Side-chain substitutions in a minibinder for an Actinomycetes DNA-methyltransferase

The surface that this binder covers on a DNA-methyltransferase from Actinomycetes is made of helices and loops, with arginines set among aromatic and small residues. The binder is a helical minibinder of 81 residues.

Target sequence: MVTTDEQIERVRELVASVPAGRVATYGDIAGAAGLSSARTVGWIMRTDSADLPWHRVVPASGRPASHLARRQLARLELEGVPISGDRIDLTRARHRFPPGSGEHGGEPRADDE

Starting binder sequence: DSPAAIAAAQDKIMAMSDPFTFYIDDFLKDNPDLSDDDRKSIKDAKAEFEKIVSDATDDPTPTVASVEKARSDAIEAVDDS

All structures and binding changes here are computed predictions rather than measurements. Each variant makes one substitution in the baseline, the best binder design so far.

Problem 1. Identify the impact of p.Phe20Glu, in helix 1, on binding strength. Solution. Predicted binding strength falls sharply, so Phe20 stays. Its ring rests against target Trp43 and Arg46, whereas the glutamate variant cannot be placed reliably on the target. A charge probably substitutes poorly for this nonpolar packing, even beside an arginine.

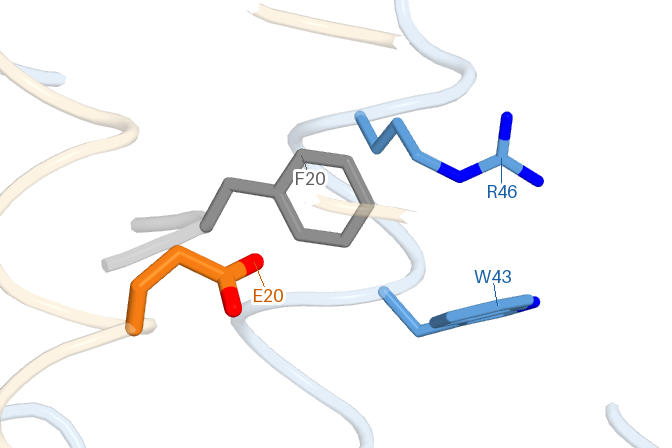
The p.Phe20Glu site, with the old side chain gray, the new one orange, and target Trp43 and Arg46 blue. In every panel, a dashed line is a polar contact in that particular model; the text goes by what most predictions agree on, which may be fewer bonds.

Problem 2. Tell me whether p.Asp26Gln, in helix 1, affects binding. Solution. It seems to: predicted binding improves, and Gln26 enters the baseline. Glutamine gives up aspartate's salt bridge to target Arg39 but still lies against that residue, and binder Phe27 now joins it. The added packing may outweigh the lost charge pair.

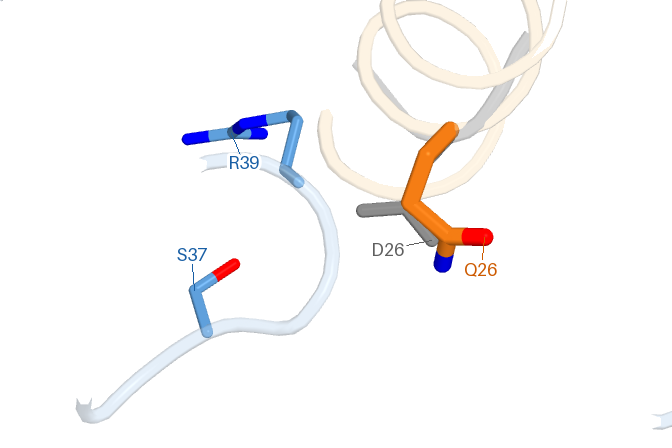
The p.Asp26Gln site with target Ser37 and Arg39.

Problem 3. Does p.Pro19Trp, in helix 1, undermine what the baseline does well? Solution. Yes, modelled binding is far weaker. Proline sits against target Gly42 and Met45. Tryptophan also reaches target Tyr26, Val41, Arg46, Trp54 and Val57 and hydrogen-bonds to Ser49, but binder Asp18 loses target Pro64 and Ala65. Despite its new contacts, the bulky ring may disturb how the helix sits.

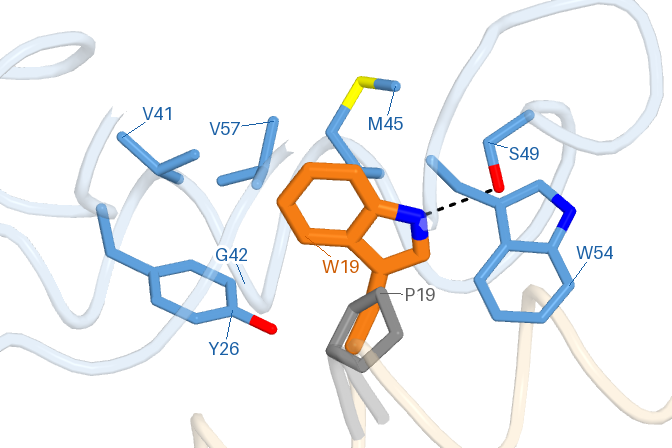
The p.Pro19Trp site with target residues including Gly42, Met45, Ser49 and Trp54.

Problem 4. Keep or toss p.Ala15Ser, in helix 1, binding-wise? Solution. Toss; predicted binding worsens. Alanine nestles against target Ala50 and Trp54. Serine keeps Trp54 and hydrogen-bonds to target Arg75, which also pairs with binder Asp11, but it loses Ala50. A small nonpolar group seems to suit this spot better than a hydroxyl.

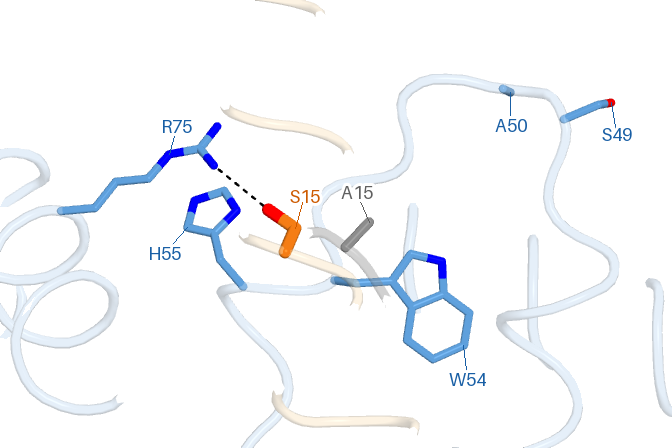
The p.Ala15Ser site with target Ala50, Trp54, Arg75 and their neighbors.

Problem 5. Identify the impact of p.Met16Gln, in helix 1. Solution. Computed binding strength drops greatly. Both side chains lie against target Arg46, and binder Asp11 even gains target Trp54 and Arg75, so the contacts do not explain the drop. Methionine may cover the arginine's hydrocarbon stem better than a polar amide can.

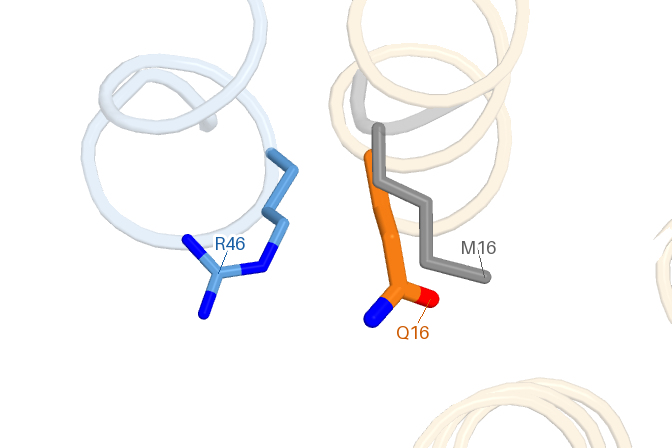
The p.Met16Gln site with target Arg46.

Problem 6. Tell me whether p.Asp58Pro, in helix 2, affects binding. Solution. It seems to: modelled binding weakens. Aspartate forms a salt bridge with target Arg71, while proline finds no lasting partner. Contacts come and go along helix 1 too, with binder Phe20 leaving target Trp43. The lost charge pair and proline's constrained backbone could both contribute.

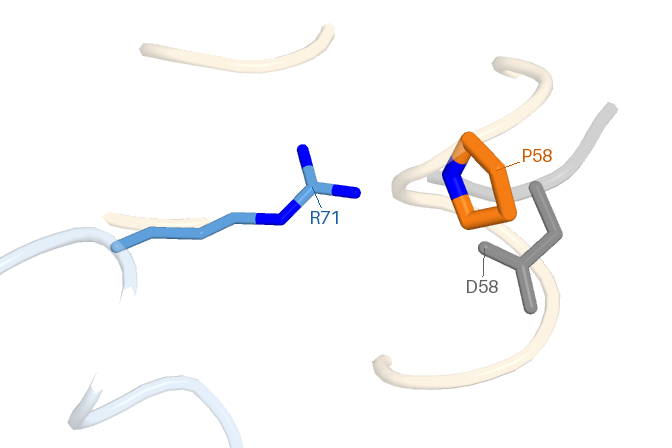
The p.Asp58Pro site with target Arg71.

Problem 7. Does p.Phe20Arg, in helix 1, undermine the baseline? Solution. Yes, it is predicted to do so severely. The ring that meets target Trp43 and Arg46 is gone, and no dependable bound arrangement emerges. Repulsion from Arg46 is possible, but glutamate's similar result suggests that either charge is unwelcome here.

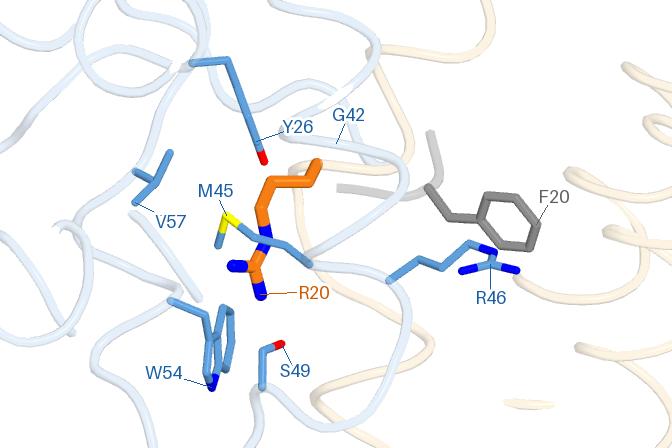
The p.Phe20Arg variant laid onto the earlier design's pose, near target Met45, Arg46, Ser49 and Trp54.

Problem 8. Keep or toss p.Phe20Met, in helix 1? Solution. Keep; predicted binding improves, and Met20 joins the baseline. Methionine retains phenylalanine's contact with target Arg46 but drops Trp43, so contacts alone do not account for the gain. A flexible, uncharged chain may simply fit along the arginine more comfortably than a rigid ring.

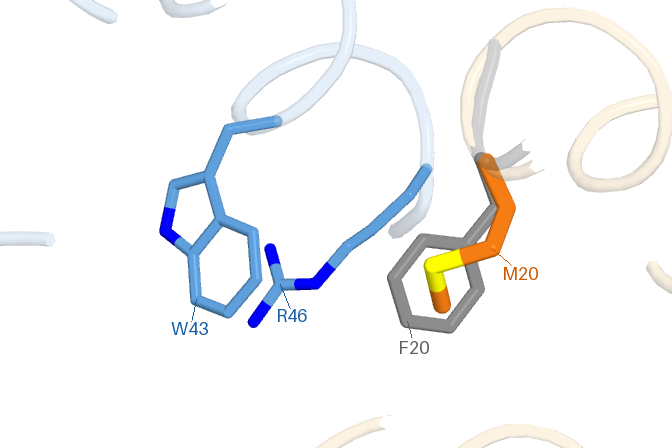
The p.Phe20Met site with target Trp43 and Arg46.

Problem 9. Identify the impact of p.Phe22Leu, in helix 1. Solution. Modelled binding strength decreases steeply. Phenylalanine spans target Tyr26, Ala38 and Pro59; leucine meets only target Tyr26 and Glu113. Elsewhere the binder loses contacts with target Ala65, His67 and Leu68, although its Asp11 gains some. Leucine probably lacks the broad face needed to fill this patch.

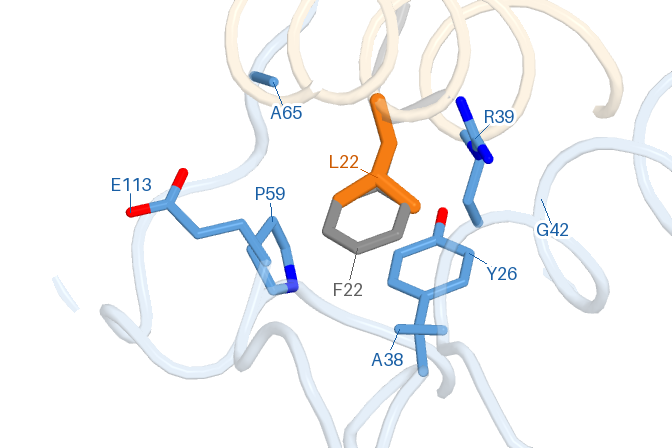
The p.Phe22Leu site with target residues including Tyr26, Ala38, Pro59 and Glu113.

Problem 10. Tell me whether p.Ser17Tyr, in helix 1, affects binding. Solution. It appears to: computed binding weakens. A hydrogen bond to target Ser66 gives way to packing against target Leu68, and binder Asp18 shifts from target Pro64 and Ala65 to Trp54. This loop seems to accommodate a small polar partner more readily than a large ring.

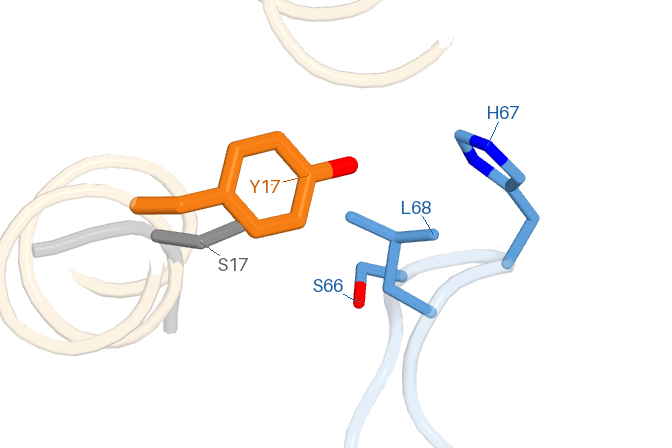
The p.Ser17Tyr site with target Ser66, His67 and Leu68.

Problem 11. Does p.Asp11Glu, in helix 1, undermine the baseline? Solution. No, it builds on it: predicted binding improves, and Glu11 is carried forward. Aspartate only grazes target Ala50. Glutamate settles against target Ala50 and Trp54, hydrogen-bonds to Trp54 and forms a salt bridge with target Arg75. Its extra methylene likely gives easier access to partners that aspartate reaches only in some variants.

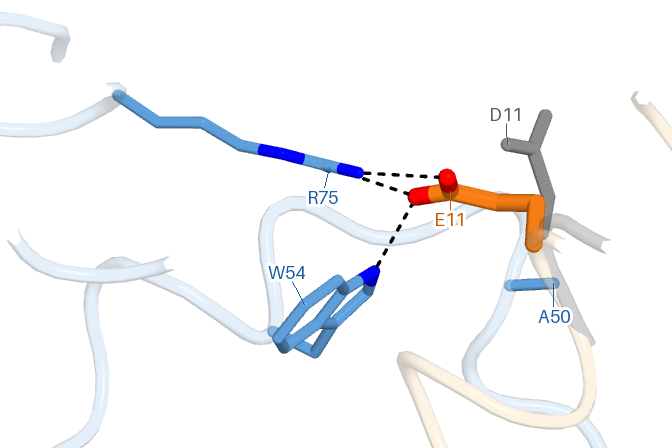
The p.Asp11Glu site with target Ala50, Trp54 and Arg75.

Problem 12. Keep or toss p.Tyr23Asp, in helix 1? Solution. Toss; binding is expected to be much worse. Tyrosine covers target Met1, Arg39 and Trp43, while the aspartate variant's placement is too uncertain to assign contacts. A short carboxylate presumably cannot replace that aromatic surface, even with a positive charge nearby.

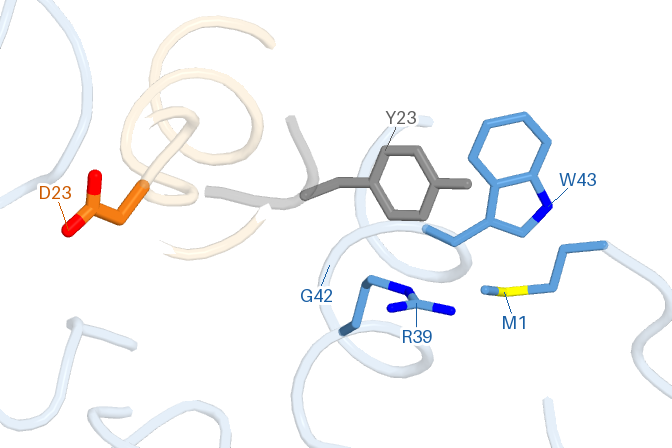
The p.Tyr23Asp variant laid onto the earlier design's pose, near target Met1, Arg39, Gly42 and Trp43.

Problem 13. Identify the impact of p.Met14Leu, in helix 1. Solution. Predicted binding strength is essentially unaffected, so Met14 stays. Leucine keeps target Trp54 and Arg71 but loses Leu68, while binder Asp79 gains a salt bridge to target Arg46. A shorter hydrophobic side chain appears adequate here.

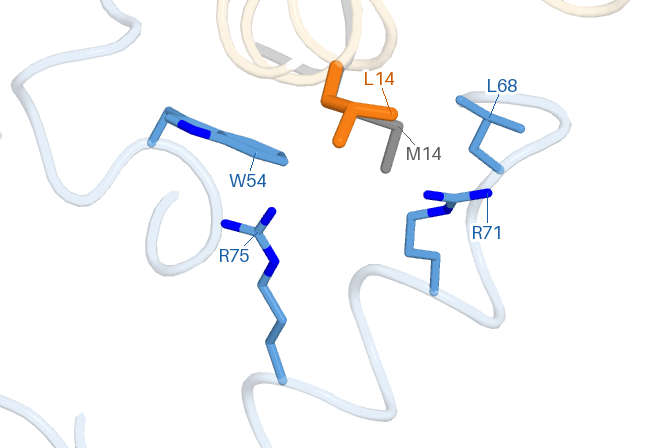
The p.Met14Leu site with target Trp54, Leu68, Arg71 and Arg75.

Problem 14. Tell me whether p.Thr57Val, in helix 2, affects binding. Solution. It doesn't appear to in the prediction, and the baseline is unchanged. Threonine just brushes target Leu68 and Arg71, whereas valine rests against Arg71. Exchanging a hydroxyl for a methyl adds nonpolar surface, but perhaps too little to matter.

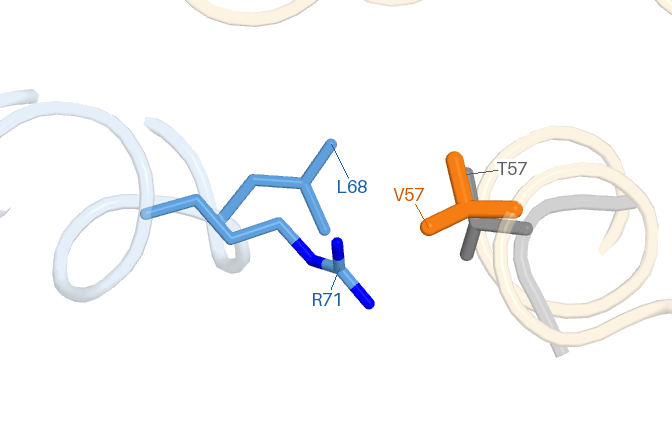
The p.Thr57Val site with target Leu68 and Arg71.

Problem 15. Does p.Phe22Trp, in helix 1, undermine the baseline? Solution. No, modelled binding keeps pace, though Phe22 is retained. Tryptophan preserves contact with target Tyr26, Ala38, Arg39 and Pro59, dropping Glu113. Binder Pro19 gains target Tyr26, while helix 2 loses hydrogen bonds to target His67. Set beside the leucine result, this suggests that a broad aromatic ring is what matters.

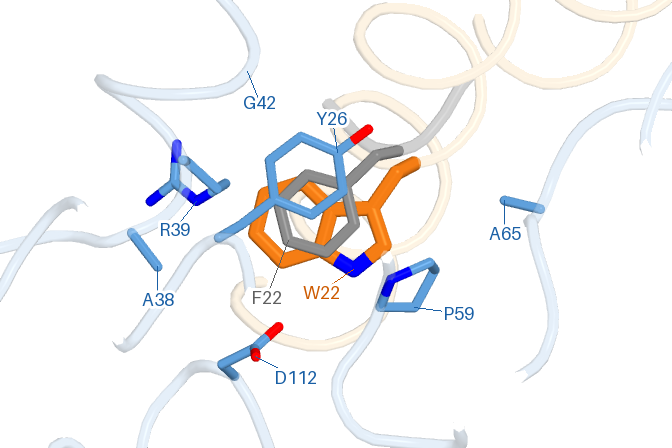
The p.Phe22Trp site with target residues including Tyr26, Ala38, Arg39 and Pro59.

Problem 16. Keep or toss p.Val53Tyr, in helix 2? Solution. Toss; computed binding worsens greatly. Valine touches both target His67 and Leu68, but tyrosine touches only His67. The large ring may be unable to tuck against the loop as compact valine does.

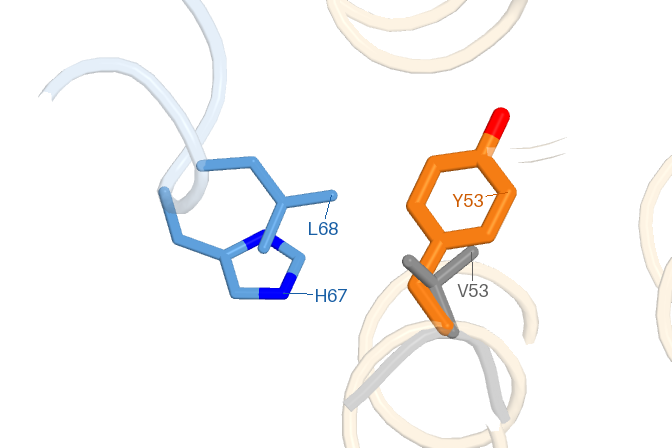
The p.Val53Tyr site with target His67 and Leu68.

Problem 17. Identify the impact of p.Met14Phe, in helix 1. Solution. Expected binding strength is about the same, and Met14 again stays. Like leucine, phenylalanine holds target Trp54 and Arg71 without Leu68. Binder Pro19 picks up target Tyr26, and binder Asp79 pairs with target Arg46. The position seems tolerant of different hydrophobic shapes.

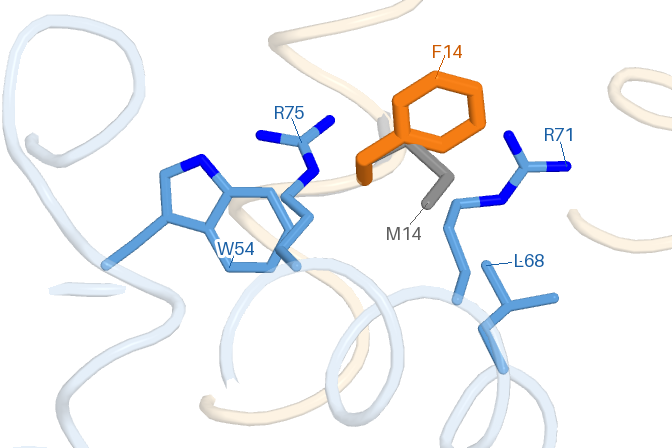
The p.Met14Phe site with target Trp54, Leu68, Arg71 and Arg75.

Problem 18. Tell me whether p.Thr57Leu, in helix 2, affects binding. Solution. It seems to: predicted binding improves, and Leu57 enters the baseline. Threonine's glancing contacts give way to packing and a backbone hydrogen bond with target Arg71, which binder Met14 releases. Binder Ser17 gains a hydrogen bond to target His67, and binder Asp18 trades target Tyr26 and Pro64 for Trp54 and Leu68. Leucine reaches farther than valine, which may allow this rearrangement.

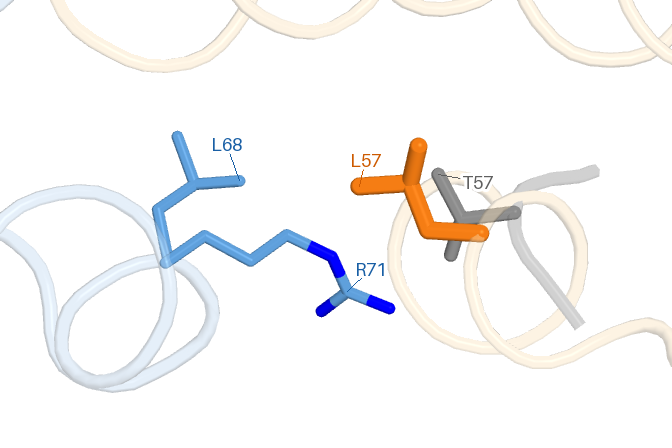
The p.Thr57Leu site with target Leu68 and Arg71.

Problem 19. Does p.Glu50His, in helix 2, undermine the baseline? Solution. Yes, modelled binding weakens, so Glu50 stays. Either side chain lies against target His67, but binder Ser17 loses its hydrogen bond to that residue, and binder Asp18 returns from target Trp54 and Leu68 to Tyr26 and Pro64. A carboxylate may be the better partner for the target's histidine, helping to hold the neighboring contacts in place.

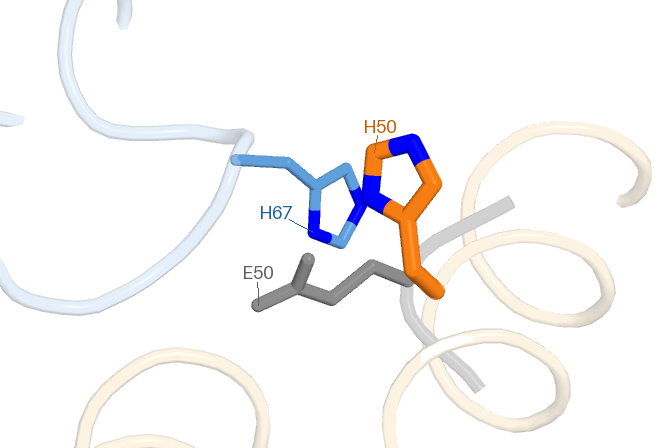
The p.Glu50His site with target His67.

The best design overall comes from Problem 18 and carries p.Asp11Glu, p.Phe20Met, p.Asp26Gln and p.Thr57Leu. It is predicted to bind far better than the starting design, and its interface is modelled with confidence.

Final binder sequence: DSPAAIAAAQEKIMAMSDPMTFYIDQFLKDNPDLSDDDRKSIKDAKAEFEKIVSDALDDPTPTVASVEKARSDAIEAVDDS

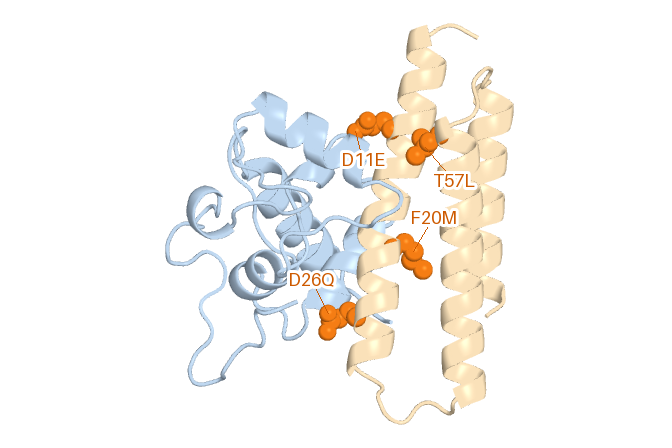
The whole final complex, with the target pale blue, the binder pale orange and side chains that differ from the start as orange spheres.

The predictions favor a binder whose helix 1 carries most of the interface with closely fitted, largely nonpolar side chains. Compact Ala15 suits target Ala50 and Trp54, and Pro19 suits target Gly42 and Met45. Methionines at binder positions 16 and 20 lie along target Arg46, while aromatic rings at 22 and 23 cover the target's Tyr26 and Trp43 patches. Position 14 accepts several hydrophobic shapes. Around this core, the favored polar residues are glutamate at 11, long enough to reach target Trp54 and Arg75, a small serine at 17, and glutamine at 26 beside target Arg39.

On helix 2, the predictions favor Glu50 and compact Val53 against target His67, with Leu57 and Asp58 engaging target Arg71. They argue against charge at binder positions 20 and 23, polar replacements at 15 and 16, large rings at 17, 19 and 53, loss of the ring at 22, histidine at 50 and proline at 58. Although this surface is rich in arginine, an acid is not always its preferred partner, and added contacts appear to help only when the side chain also fits.